A tyrosine on one helix of the site-specific tyrosine recombinase XerC from Pirellulaceae sits in the middle of this binding site, with charged and polar helical residues around it and a partly hydrophobic loop nearby.

Target sequence: MASTLPALVQSYVEYLQRSGHKRRIVNITRQQLDYFVTWCQTQSITANDQISDTTAADYVGHLQNEVDLINGAAIGIRIVRERVTKLRRLFEWLARETNFSSDIAATVPPIDKRGKANLPSNSRYDQKLPA

The starting design is an 83-residue helical minibinder: MSEEERNFRRVQWRTFKLINFLFQKGFSEEEVKEIANKYIDEKVKEYLLSKKAEKKAKEFMEDVFERMASRYREIRKVEAEDQ

Nothing here is measured: the structures are computed, and every effect on binding reflects how a structure prediction model rates the interface.

Binder helix 1 lies over target Y35 and reaches the loop carrying E66, L69 and I70, while binder helix 3 follows the target from T42 to R23. All mutations are in the binder. Each variant is built on and compared with the incumbent, the best design so far.

The first variant is K17H, in helix 1, where the lysine forms a salt bridge with target E66. Predicted binding is weaker. The histidine rests against target L69, but the bridge is gone, and binder W13 loses its hydrogen bond to target E66 and its contact with Y35. A shorter, mostly neutral side chain is probably a poor partner for that carboxylate.

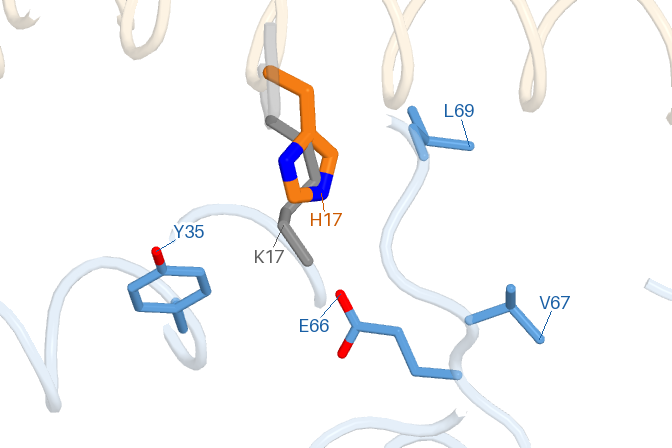
K17H beside target Y35, E66 and L69, with the old side chain gray, the new one orange and target residues blue. In every panel, a dashed line is a polar contact in that particular model; some don't hold up in repeat predictions, and the text doesn't count them.

Next come W13Y, K17H, F60K and I75V together. W13 lies against target Y35, T38, W39, H62 and E66, K17 pairs with target E66, F60 covers target Q41 and T42, and I75 grazes target N27. By the model, this variant is far less likely to bind. It has no reliable placement on the target. Lost aromatic packing is a plausible cause, though no single mutation can be blamed.

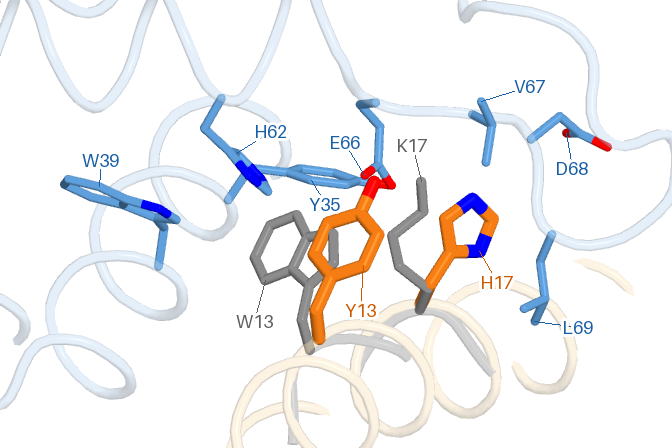
W13Y and K17H laid onto the earlier pose, near target Y35, W39, H62 and E66.

R10A trims a helix 1 arginine that leans on target P130. The prediction is essentially unchanged, and the starting design stays. Alanine only brushes P130, and a few helix 3 contacts shift, suggesting that the long side chain contributes little.

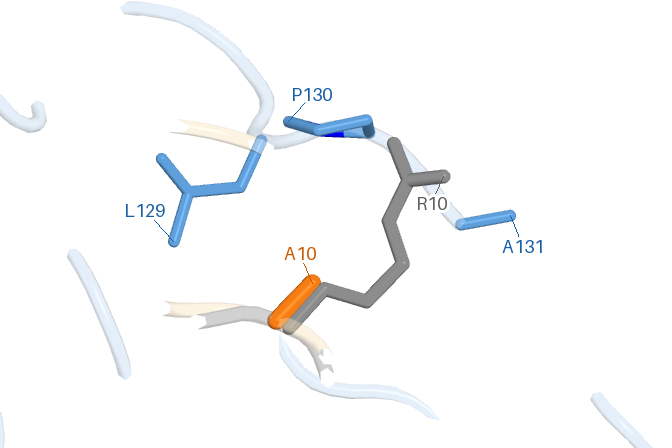
R10A next to target L129, P130 and A131.

F16R replaces a helix 1 ring seated on target Y35 and T38. The modelled interface deteriorates sharply, leaving no dependable binding pose. The likely trouble is that a flexible, charged group needs solvation where the phenylalanine offers flat nonpolar surface.

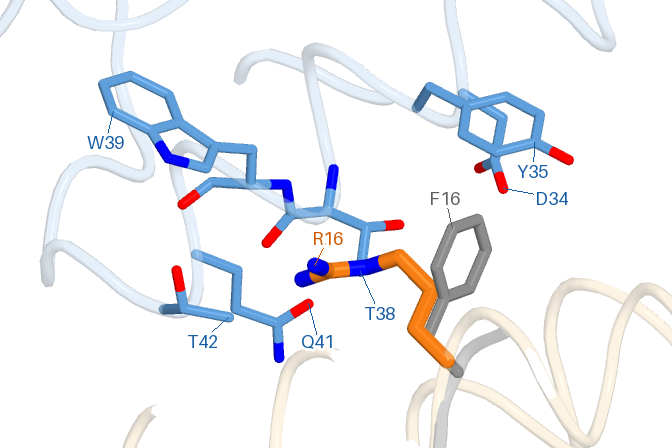
F16R overlaid on the earlier pose, with target D34, Y35 and T38.

R14N shortens a helix 1 residue that just reaches target L129. It comes out ahead in the prediction and becomes the incumbent. The asparagine settles against target L69, so a compact, neutral side chain may fit beside this hydrophobic loop more comfortably than a long cation.

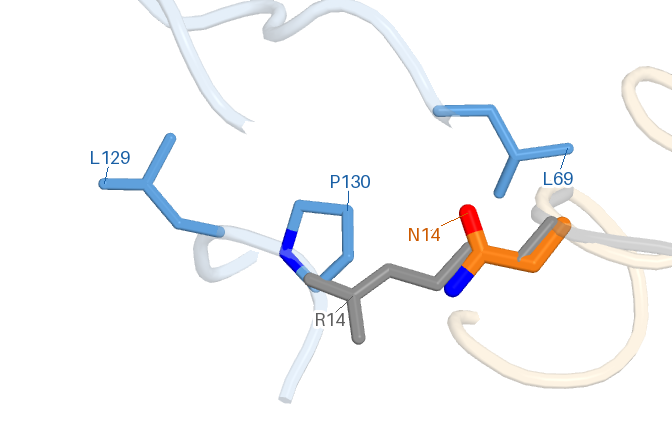
R14N with target L69, L129 and P130.

In helix 3, M68R changes a methionine that touches target D34. The mutation is predicted to weaken binding. The arginine does form a salt bridge with D34, and binder R71 gains a hydrogen bond to target N27, but binder R67 leaves target P6. Since R67 and R71 already pair with D34, another cation may simply crowd them.

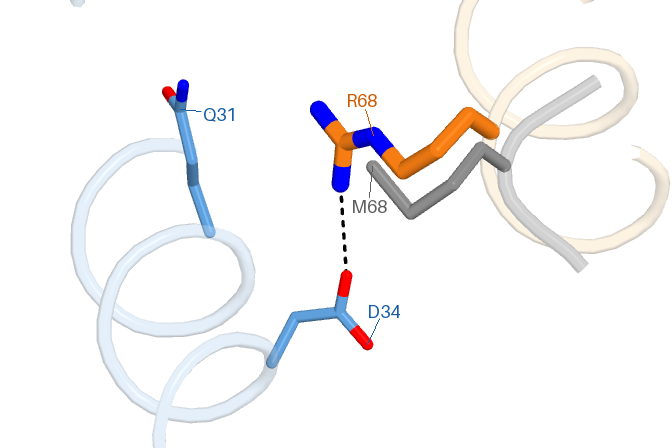
M68R facing target Q31 and D34.

Another variant combines R10L, N14I, F21I and F60N. On the target, R10 contacts L129 and P130, N14 meets L69, F21 meets I70, and F60 covers Q41 and T42. Predicted binding is much weaker, and the model cannot place the binder with confidence. Removing both phenylalanines could strip packing from either end of the central patch, but their effects are not separated from the others.

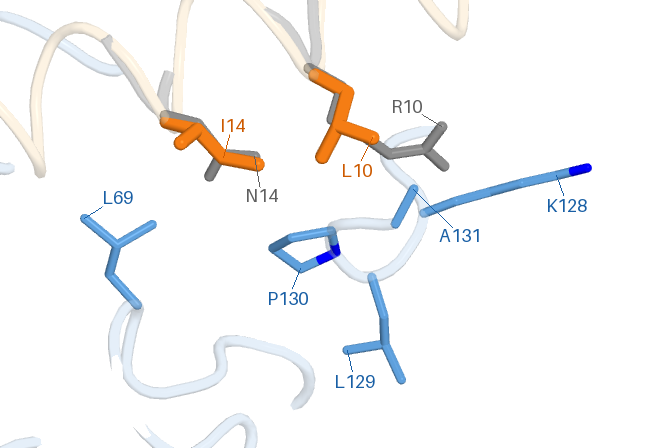
R10L and N14I superimposed on the earlier pose, near target L69, L129 and P130.

G26Y, I35L, R71I and D82E also arrive as a set. Loop residue G26 and helix 2 residue I35 have no stable target contact, R71 lies on target R30 and pairs with D34, and D82 pairs with target R23. The variant falls far behind in the prediction. With no trustworthy pose, there are no contacts to explain why.

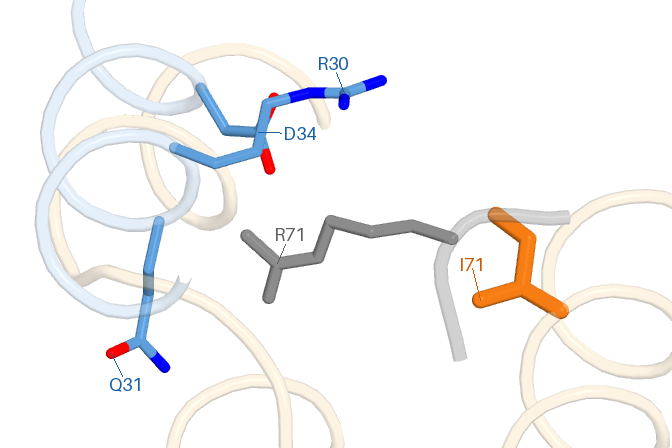
R71I laid onto the earlier pose, with target R30, Q31 and D34.

K43A removes a helix 2 lysine that makes no lasting contact with the target. The modelled interface deteriorates. Alanine makes none either, so the contacts leave this result unexplained.

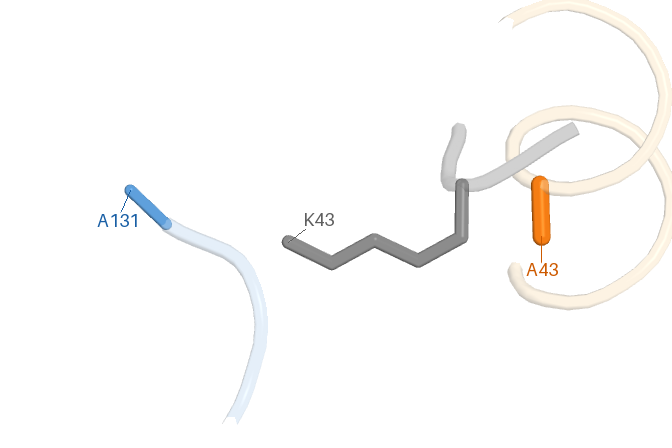
K43A shown with target A131.

R10P puts proline where the arginine rests on target L129 and P130. The model finds this variant much less likely to bind. Proline keeps no regular contact with the target. Because alanine is tolerated here, the likelier cause is the backbone: proline lacks the amide hydrogen a helix needs and may distort helix 1.

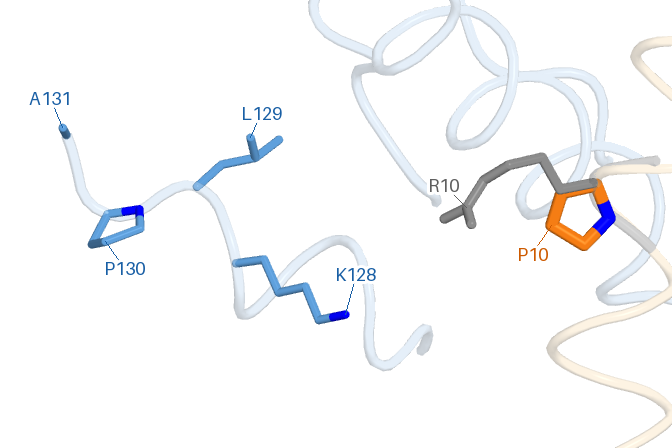
R10P near target K128, L129 and P130.

E62M alters a helix 3 glutamate with no consistent target partner. Predicted binding is weaker. The methionine finds no partner either. Elsewhere, binder Y72 gains a hydrogen bond to target Q31, while binder R67 and D82 lose target P6 and R23, respectively. Any effect is presumably indirect.

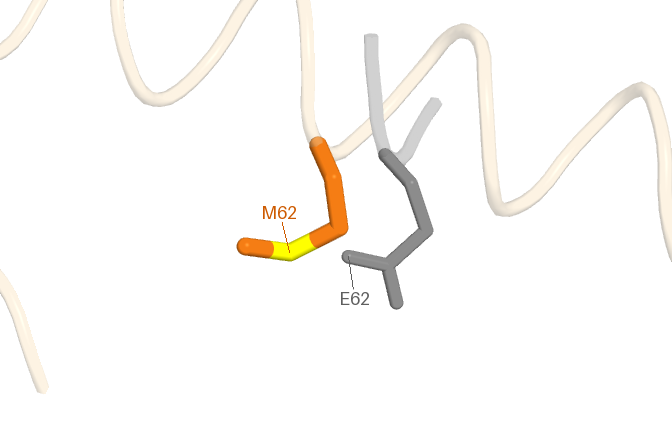
E62M, with no target residue close enough to draw.

R71I now appears alone, replacing the helix 3 arginine that lies on target R30 and bridges to D34. The modelled interface improves greatly, making this the incumbent, with R14N retained. Isoleucine nestles against target R30, Q31 and D34, binder Y72 hydrogen-bonds to Q31, and binder I75 meets target N27.

Charged and polar side chains have nonpolar stems, and isoleucine probably fits those well while removing a positive charge beside target R30. That seems to outweigh the salt bridge. The earlier set containing R71I evidently hides its benefit.

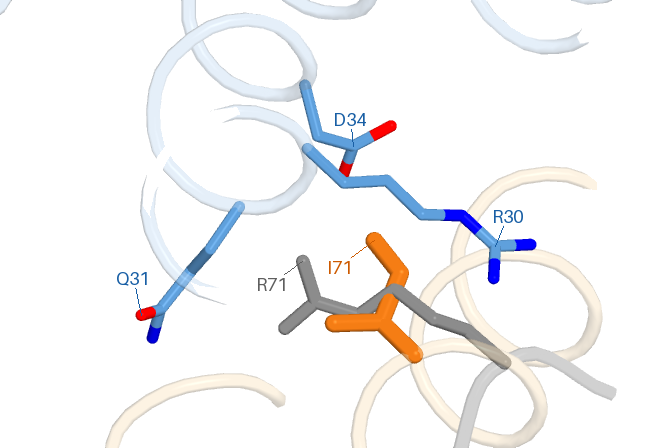
R71I against target R30, Q31 and D34.

The next variant carries F8V, N20D, I35L and D82E. In the incumbent, N20 on helix 1 hydrogen-bonds to target Q31 and Y35, while F8, I35 and D82 have no persistent target contacts. The set is predicted to strengthen binding, and all four mutations join the incumbent.

D20 keeps those hydrogen bonds and also presses against target Y35, and E82 forms a salt bridge with target R24. V8 and L35 stay off the interface, and several other contacts shift. Acidic side chains and glutamate's longer reach may help, but the credit cannot be divided. G26Y is now the only member of its earlier set not adopted, which makes it a suspect there, although it is never tested alone.

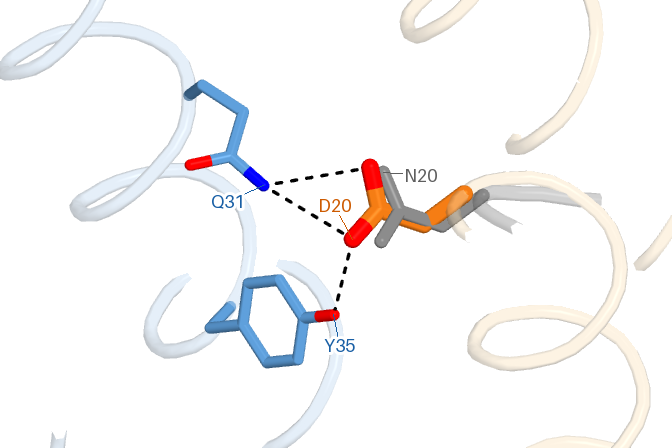
N20D beside target Q31 and Y35.

Q12L, Y47L, I71Y and I75L follow. Q12 skims target T42, Y47 has no regular target contact, I71 sits on target R30, Q31 and D34, and I75 touches target N27. This variant comes out far behind in the prediction. L12 lies more fully on target T42 and L47 stays clear, but Y71 contacts target N27 and Q31 while giving up R30 and D34, and L75 disengages. The tyrosine may be too bulky for the isoleucine's niche, though the other mutations could contribute.

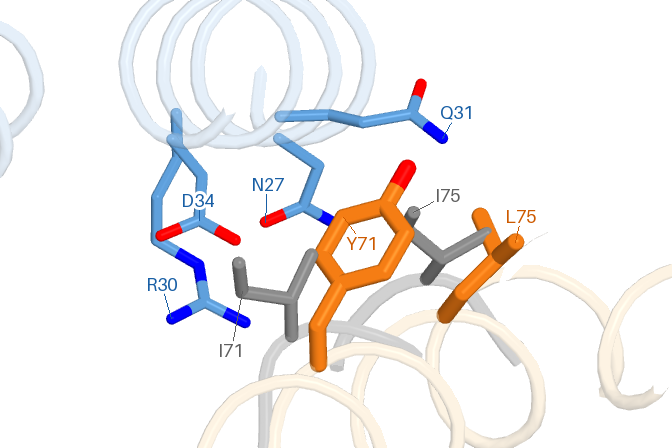
I71Y and I75L with target N27, R30, Q31 and D34.

R10F, D20F, S70M and E82Q change residues on both contact helices. R10 touches target L129, D20 hydrogen-bonds to target Q31 and Y35, S70 hydrogen-bonds to target R30, and E82 pairs with target R24. By the model, the result is less likely to bind. F20 still lies against Q31 and Y35, without the hydrogen bonds, and the other new side chains lose touch with the target. Added nonpolar surface apparently does not repay the lost polar interactions.

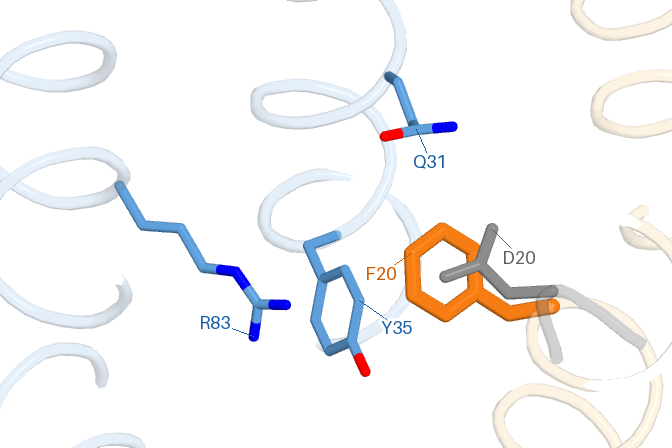
D20F near target Q31 and Y35.

R10I, W13Q, N14I and R67N form another set. R10 and N14 touch target L129 and L69, respectively, and W13 spans target Y35, T38, W39, H62, E66 and L129. R67 contacts target P6, bridges to D34 and hydrogen-bonds to T38 and Q41. Predicted binding is far weaker, and no convincing pose emerges. Smaller amides probably cannot replace the tryptophan's surface or R67's reach, but neither change is isolated.

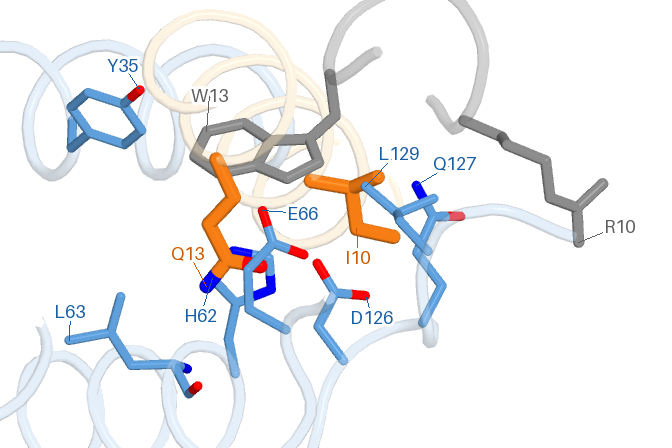
W13Q and R10I overlaid on the earlier pose, near target Y35, H62, E66 and L129.

The best design overall carries F8V, R14N, N20D, I35L, R71I and D82E. It comes out far ahead of the start in the prediction, with a confidently modelled interface.

Final sequence: MSEEERNVRRVQWNTFKLIDFLFQKGFSEEEVKELANKYIDEKVKEYLLSKKAEKKAKEFMEDVFERMASIYREIRKVEAEEQ

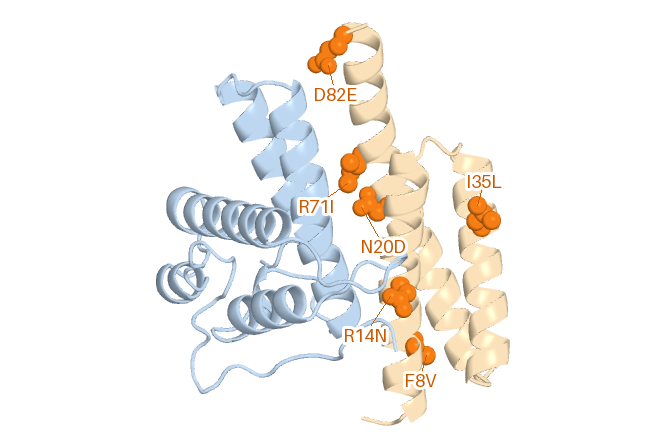
The final complex, with the target pale blue, the binder pale orange and side chains that differ from the start as orange spheres.

For this target, the predictions favor an aromatic center: binder W13 and F16 around target Y35 and T38, flanked by F21 on target I70 and F60 on target Q41 and T42. Of these, only F16 is tested alone. At the target loop, they prefer a compact asparagine at binder position 14 against L69 and a lysine at 17 for E66.

On helix 3, the clearest preference is a branched hydrophobic residue, I71, against target R30, Q31 and D34, with binder R67 retained to pair with D34. Acidic residues at binder positions 20 and 82, facing target Q31 and Y35 and target R24, are favored as part of a group.

The predictions argue against arginine at binder positions 16 and 68, proline at the otherwise trimmable position 10 and, less certainly, bulky rings at 20, 26 and 71. They also favor keeping binder K43 and E62, even though neither holds a steady contact with the target.